Student: The target is a MarR family transcriptional regulator from Pseudomonadota, possibly just one domain: MLSPHEFSMLLRIARAPDSVDLANPAFAVLVEKRLVDDAQVRMNAIAARPALTPIGQLLLARFDEAA

The binder is an antibody Fv, numbered sequentially along each chain, starting as: VH: EVQLVESGGGLVQPGGSLRLSCAASGFTEGTTEFHWVRQAPGKGLEWIGEIFPEYELTNVHEKFKDRFTISVDKAKNSAYLQMNSLRAEDTAVYYCTRTGLGDYTPQFLGVWGQGTLVTVSS VL: DIQLTQSPSSLSASVGDRVTITCRASESISYRSLKLLQWYQQKPGKAPKLLIYAISKLQSGVPSRFSGSGSGTDFTLTISSLQPEDFATYYCQQETRITTFGQGTKLEIK

This is the structural model for those sequences.
Amino acid sequence: MLSPHEFSMLLRIARAPDSVDLANPAFAVLVEKRLVDDAQVRMNAIAARPALTPIGQLLLARFDEAA
Amino acid sequence: EVQLVESGGGLVQPGGSLRLSCAASGFTEGTTEFHWVRQAPGKGLEWIGEIFPEYELTNVHEKFKDRFTISVDKAKNSAYLQMNSLRAEDTAVYYCTRTGLGDYTPQFLGVWGQGTLVTVSS
Amino acid sequence: DIQLTQSPSSLSASVGDRVTITCRASESISYRSLKLLQWYQQKPGKAPKLLIYAISKLQSGVPSRFSGSGSGTDFTLTISSLQPEDFATYYCQQETRITTFGQGTKLEIK
Repeated sequence: MLSPHEFSMLLRIARAPDSVDLANPAFAVLVEKRLVDDAQVRMNAIAARPALTPIGQLLLARFDEAA
Repeated sequence: EVQLVESGGGLVQPGGSLRLSCAASGFTEGTTEFHWVRQAPGKGLEWIGEIFPEYELTNVHEKFKDRFTISVDKAKNSAYLQMNSLRAEDTAVYYCTRTGLGDYTPQFLGVWGQGTLVTVSS
Repeated sequence: DIQLTQSPSSLSASVGDRVTITCRASESISYRSLKLLQWYQQKPGKAPKLLIYAISKLQSGVPSRFSGSGSGTDFTLTISSLQPEDFATYYCQQETRITTFGQGTKLEIK
């Protein structure tokens, strides 16, 4: 089950990935749940930019009220 | 190989209940949702709902929310459709379907079961 | 709900013909870069079979005579040279917020 905080982080990654606090525990949860891809984060923390996985995008397509 | 097997269909009286099962095998990591779809005799496909087992999220069409519930048993890799207060119009073949690739490709229903018939008749 | 209306509801065609089936959505089918429209083939007594996903991508094992195109609210499935085994009913499907199917197009080989 995604918490409101985790869902809000998922939306932030979708809309403004450069503004995401990568130290936020919600980010790690989204990576563990395979909704967010952290490959760029693991390779270069300074220039890192998180991206949604296809499943993360699908969840937003289903549950994002602004869609 | 990937496979879905539905069971639990049969003849039931109006007002009755049935629980359909969908046993999945051969699926790999990245396969996330189950869907239930029905088809009345001679009619088209009608989506009932979906469940994302990993996230415990369900989405059931408003038409069915009052009477139908979708659930999953992750340990058994199985999905269920609980149908209550059945009516003659619920007579249909019920399909279970799922994303068939383990690569997180979310927009298609590539694997379907053979279907299980539910007949609601006096 | 996004409604999908297919045209025609049925048609007859000869082997070798080019066949086009259309699917019109009541509102735009999009969410970010996702292409949430698919096509299925169903033969009598069988479960549907996925042909095209993401508007235009061929499912593995589907003959190249099948193609899909479209955007916004208007989508097409094309069979470039109809074969006898293509006698079936075809459905479009979208996945924005909920999943809906078109009403189907029955293709008969003349």

Where does it sit?

Tutor: Mainly on the target helix from P54 to F63, reaching K33, R34, L35 and A14. I label binder residues heavy or light; the rest are the target's. All structures and outcomes here come from computation, not experiment.

Student: Describe the change in predicted affinity from heavy P to T at position 106 with light R to D at position 97.

Tutor: Predicted affinity falls. In the parent, heavy P106 in CDR-H3 rests against P54 and L58, while light R97 in CDR-L3 hydrogen-bonds to A61, backbone to backbone. The mutant has no reliable pose, and either mutation could be responsible.

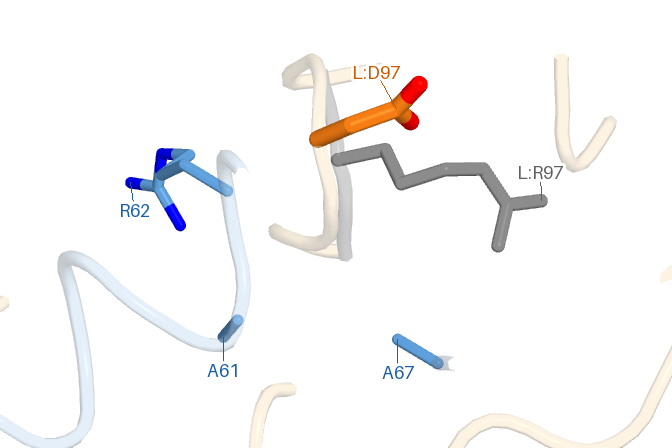
Light R to D at position 97, overlaid on the parent's pose near A61, R62 and A67, with the old side chain gray, the new orange and target residues blue. In every panel, a dashed line is a polar contact in that particular model; some don't hold up in repeat predictions, and the text doesn't count them.

Student: Is binding stronger or weaker with heavy P to M at position 106 alone?

Tutor: Neither; it is predicted to be about equal. Methionine only grazes P54 and leaves L58, so proline's packing seems dispensable.

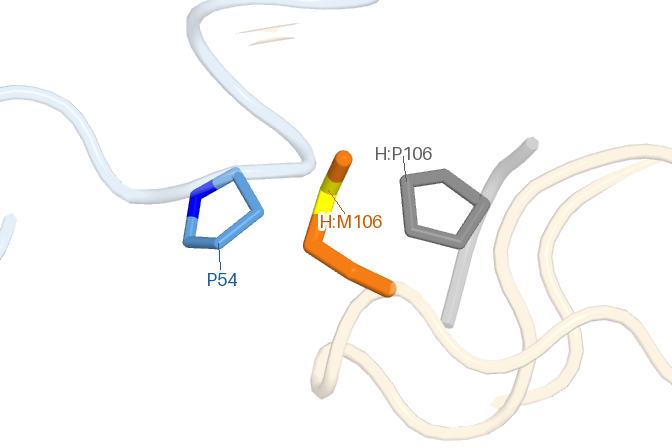
Heavy P to M at position 106 near P54, with the parent overlaid on the new pose.

Student: I'm thinking about heavy E to G at position 56 with heavy T to I at position 58. Worth it?

Tutor: Probably, yes. A gain is predicted, and this becomes the parent. Before and after, these CDR-H2 positions only brush M1 and F63, respectively. Elsewhere, backbone hydrogen bonds form from heavy Y55 to L2 and light S33 to Q57, while heavy Y104 loses its bond to R34. Glycine's flexibility may let the loop settle, but neither mutation is isolated.

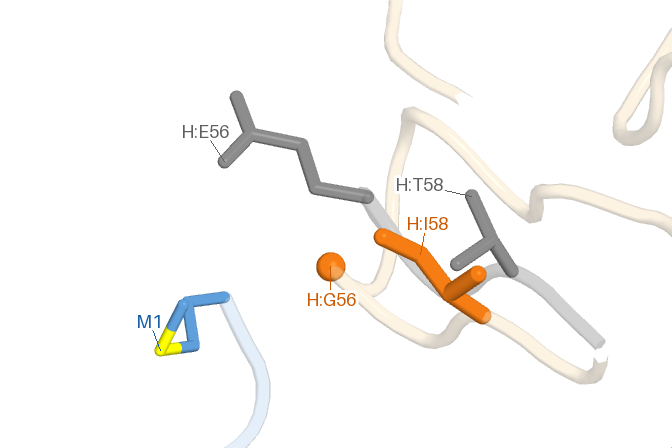
Heavy E to G at position 56 and T to I at position 58, with M1.

Student: Would light Y to W at position 31 tighten or loosen the grip?

Tutor: Neither, the predictions suggest. In CDR-L1, tryptophan keeps tyrosine's packing against L60 and A61 and trades A67 for Q57, while light S33 loses its backbone bond to Q57. Either aromatic seems to cover this patch.

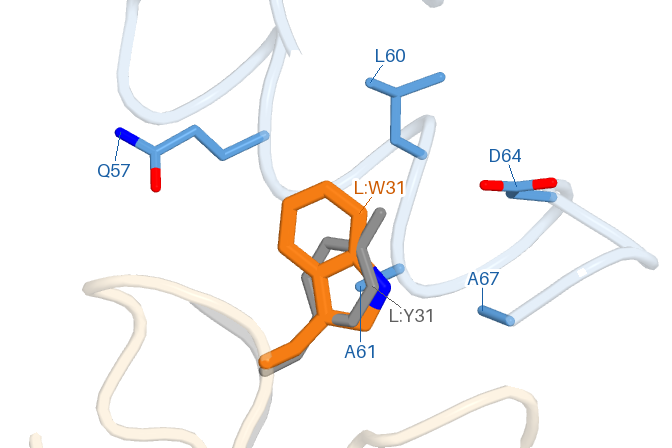
Light Y to W at position 31, near Q57, L60, A61, D64 and A67.

Student: Give a verdict on heavy Y to N at position 55: tighter, looser or the same?

Tutor: Far looser, by prediction, with no dependable pose. Tyrosine lies against K33, L35, I55 and L59 and hydrogen-bonds to the backbones of K33 and L2. Small, polar asparagine probably cannot fill that largely hydrophobic space.

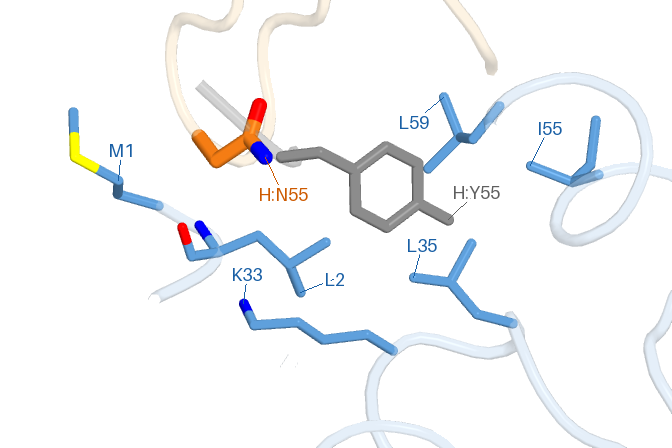
Heavy Y to N at position 55, overlaid on the parent's pose near L2, K33, L35, I55 and L59.

Student: Could you tell me whether light L to F at position 36 is likely to hurt the interaction?

Tutor: Yes, it is predicted to hurt badly, leaving no trustworthy pose. This CDR-L1 leucine only skims L58 and A61, so there is little contact to lose. Perhaps the bulkier ring crowds the helix or neighbouring loops.

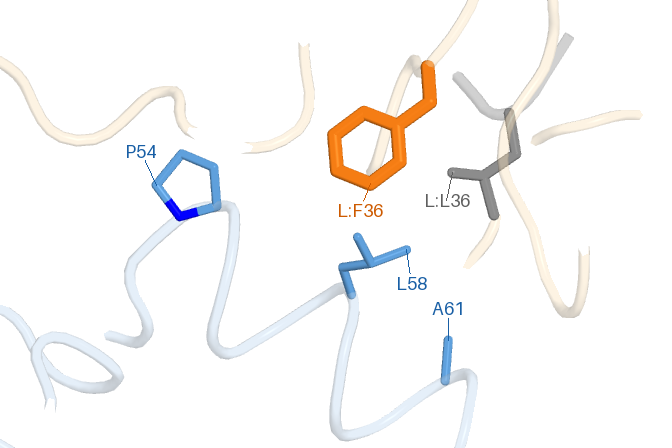
Light L to F at position 36, near P54, L58 and A61.

Student: How does predicted affinity change with light I to V at position 29?

Tutor: It rises, and valine is carried forward. Neither side chain has lasting contact with the target, so contacts don't explain the gain. The smaller residue might help CDR-L1 sit better.

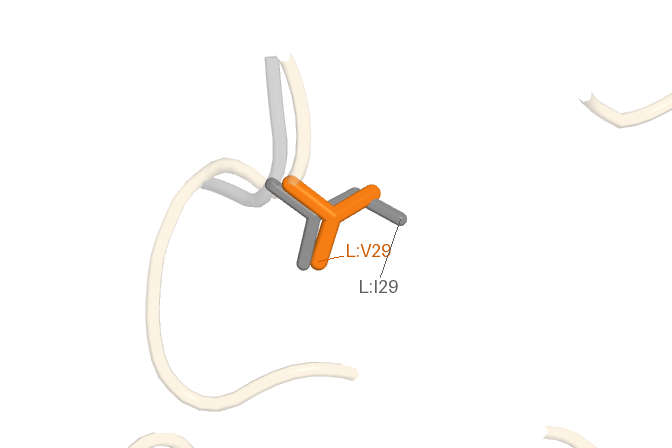
Light I to V at position 29, with no target residue close enough to draw.

Student: Pick the word for light S to T at position 30: stronger or weaker?

Tutor: Neither; modelled binding is about equal. Neither residue steadily engages the target. Heavy P106 loses its packing against L58, again at no apparent cost.

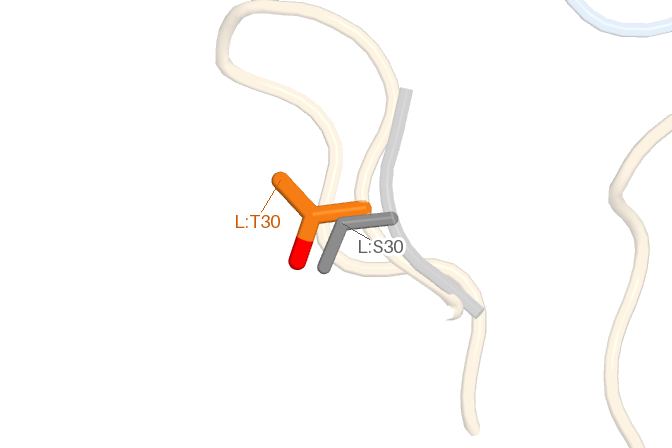
Light S to T at position 30, with no target residue close enough to draw.

Student: Are heavy T to G at position 99, P to V at position 106 and Q to G at position 107 worth making together?

Tutor: Probably, yes. Binding is predicted to improve, and all join the parent. Valine covers P54, I55 and L58, as proline does in the preceding parent. Position 99 stays off the target, heavy G107 now brushes L58, and heavy E29 gains a salt bridge with R34. A more pliable CDR-H3 may help, though the credit cannot be divided.

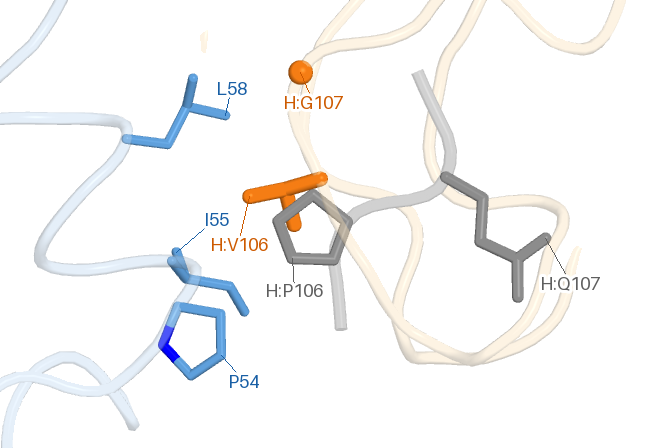
Heavy P to V at position 106 and Q to G at position 107, near P54, I55 and L58.

Student: Would heavy I to Y at position 58 with light Y to V at position 31 tighten or loosen the grip?

Tutor: Loosen it, in the model. Heavy position 58 still just grazes F63. Light Y31 spans Q57, L60, A61 and A67, whereas valine reaches only A61. Light R97 exchanges its bonds to A61 and A67 for one to R62, and heavy T32 leaves I55. Losing the ring is a plausible but unisolated cause.

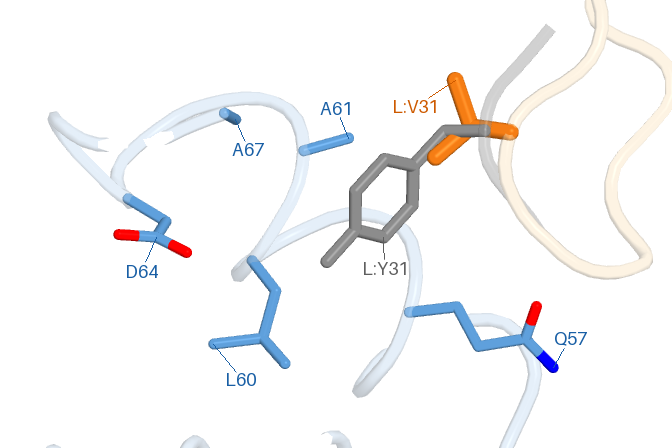
Light Y to V at position 31, near Q57, L60, A61, D64 and A67.

Student: Your verdict on heavy F to Y at position 52 with light L to P at position 34?

Tutor: Much looser binding is predicted. Heavy Y52 keeps phenylalanine's contacts with L58, L59 and F63. Light L34 packs against Q57 and L58, but proline hardly reaches Q57, and light Y31 comes away from Q57, L60 and A61. Proline may distort CDR-L1, though the added hydroxyl could also sit poorly among hydrophobic residues.

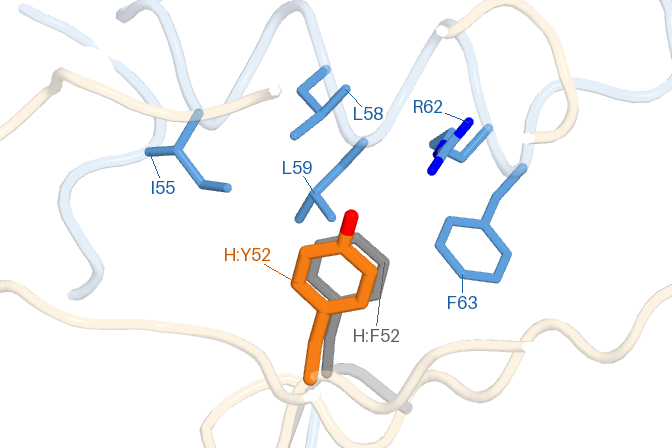
Heavy F to Y at position 52, near I55, L58, L59, R62 and F63.

Student: Could you say whether heavy T to K at position 31, heavy L to M at position 57 and light S to T at position 33 together hurt the interaction?

Tutor: Yes, they are expected to. Heavy position 31, in CDR-H1, stays off the target. Methionine keeps L59 but trades F63 for R62, and threonine preserves serine's bonds to Q57. Light Y31 gains a bond to D64, but heavy E29 loses R34, light R97 loses A67, and light I98 loses R62. The cause remains unassigned.

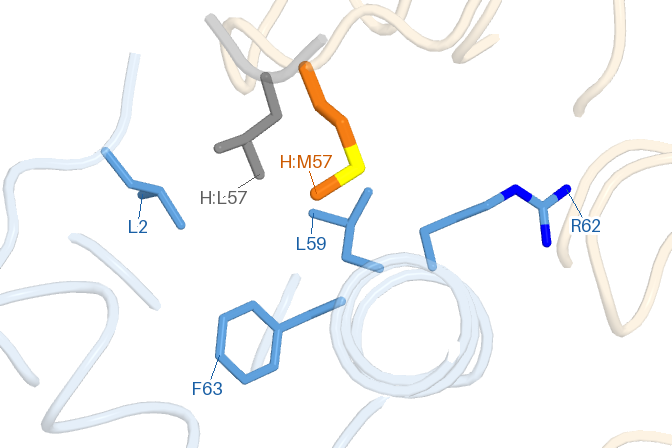
Heavy L to M at position 57, near L2, L59, R62 and F63.

Student: Describe the predicted effect of light T to I at position 96.

Tutor: Predicted affinity rises, giving a new parent. Both residues make only glancing contact with A61, R62 and A67 from CDR-L3, so the contacts offer no explanation.

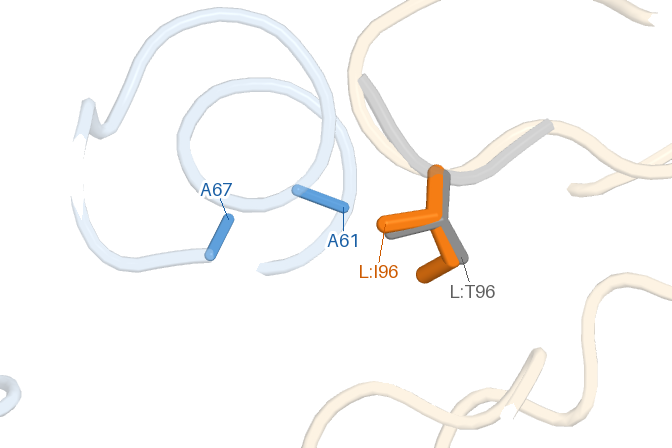
Light T to I at position 96, near A61 and A67.

Student: Stronger or weaker with heavy G to S at position 102, light S to T at position 33 and light I to T at position 98?

Tutor: Neither; computed binding is about equal. Heavy position 102 stays off the target. Light T33, with a hydroxyl like serine's, keeps the Q57 bonds, and light T98 still holds R62 through its backbone. Heavy T32 leaves I55 and heavy Y104 leaves R34 without evident net cost.

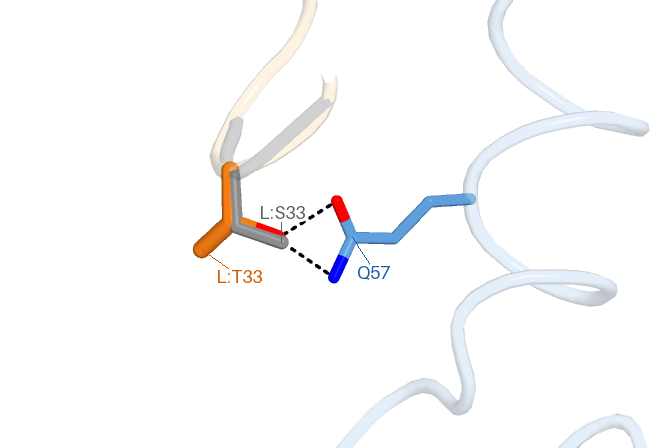
Light S to T at position 33, beside Q57.

Student: What about heavy P to I at position 53? Worth it?

Tutor: Probably not; binding is predicted to fall. Neither residue steadily contacts the target. Heavy F52 gains packing against R62, but heavy E29 loses its R34 salt bridge and heavy Y104 leaves I55. Proline may hold CDR-H2 in shape.

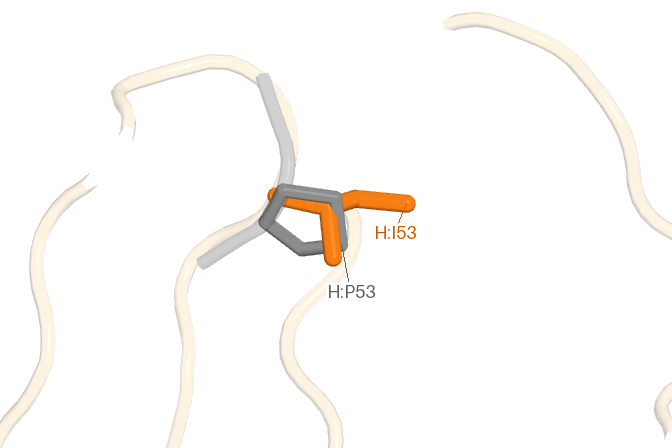
Heavy P to I at position 53, with no target residue close enough to draw.

Student: Would heavy L to M at position 57 alone tighten or loosen the grip?

Tutor: Neither is expected, so leucine stays. Methionine keeps L59 and F63 and adds F7, while heavy F52 picks up R62. Either hydrophobic side chain seems adequate, suggesting that methionine alone does not explain the earlier combined loss.

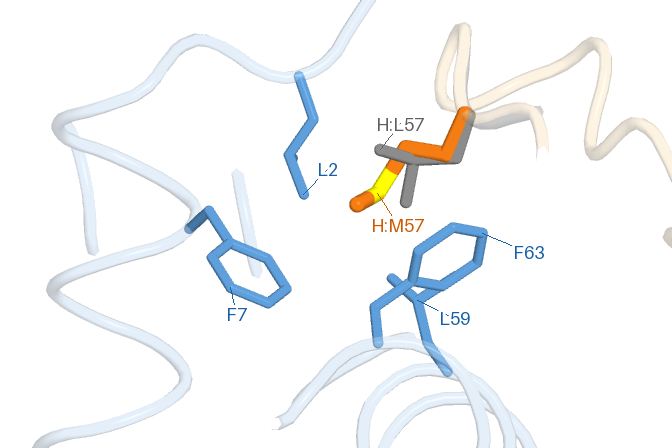
Heavy L to M at position 57, near L2, F7, L59 and F63.

Student: Which design comes out best?

Tutor: The parent carrying heavy G56, I58, G99, V106 and G107 with light V29 and I96. Its modelled interface is confident, and its predicted binding is far better than the starting design's: VH: EVQLVESGGGLVQPGGSLRLSCAASGFTEGTTEFHWVRQAPGKGLEWIGEIFPEYGLINVHEKFKDRFTISVDKAKNSAYLQMNSLRAEDTAVYYCTRGGLGDYTVGFLGVWGQGTLVTVSS VL: DIQLTQSPSSLSASVGDRVTITCRASESVSYRSLKLLQWYQQKPGKAPKLLIYAISKLQSGVPSRFSGSGSGTDFTLTISSLQPEDFATYYCQQEIRITTFGQGTKLEIK

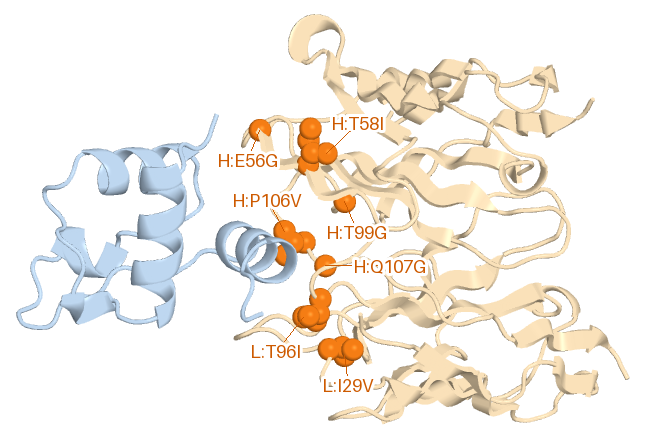
The final complex, with the target pale blue, the binder pale orange and side chains differing from the start as orange spheres.

Student: So what does this target want?

Tutor: The predictions favor hydrophobic cover along its helix: a large aromatic at heavy 55 against L35, I55 and L59, phenylalanine at heavy 52, and leucine or methionine at heavy 57 over L59 and F63. Light 31 suits tyrosine or tryptophan over L60 and A61, while heavy 106 tolerates several nonpolar residues.

Around that core, the model places acidic heavy E29 and E50 against R34 and R62, a small hydroxyl residue at light 33 against Q57, and the CDR-L3 backbone against A61 and R62. The favored mutations lie mostly at the fringe, suggesting that loop shape matters too.

The predictions argue against asparagine at heavy 55, phenylalanine at light 36 and isoleucine in place of heavy P53. Proline at light 34, valine at light 31 and aspartate at light 97 also warrant caution, though each appears only alongside another mutation.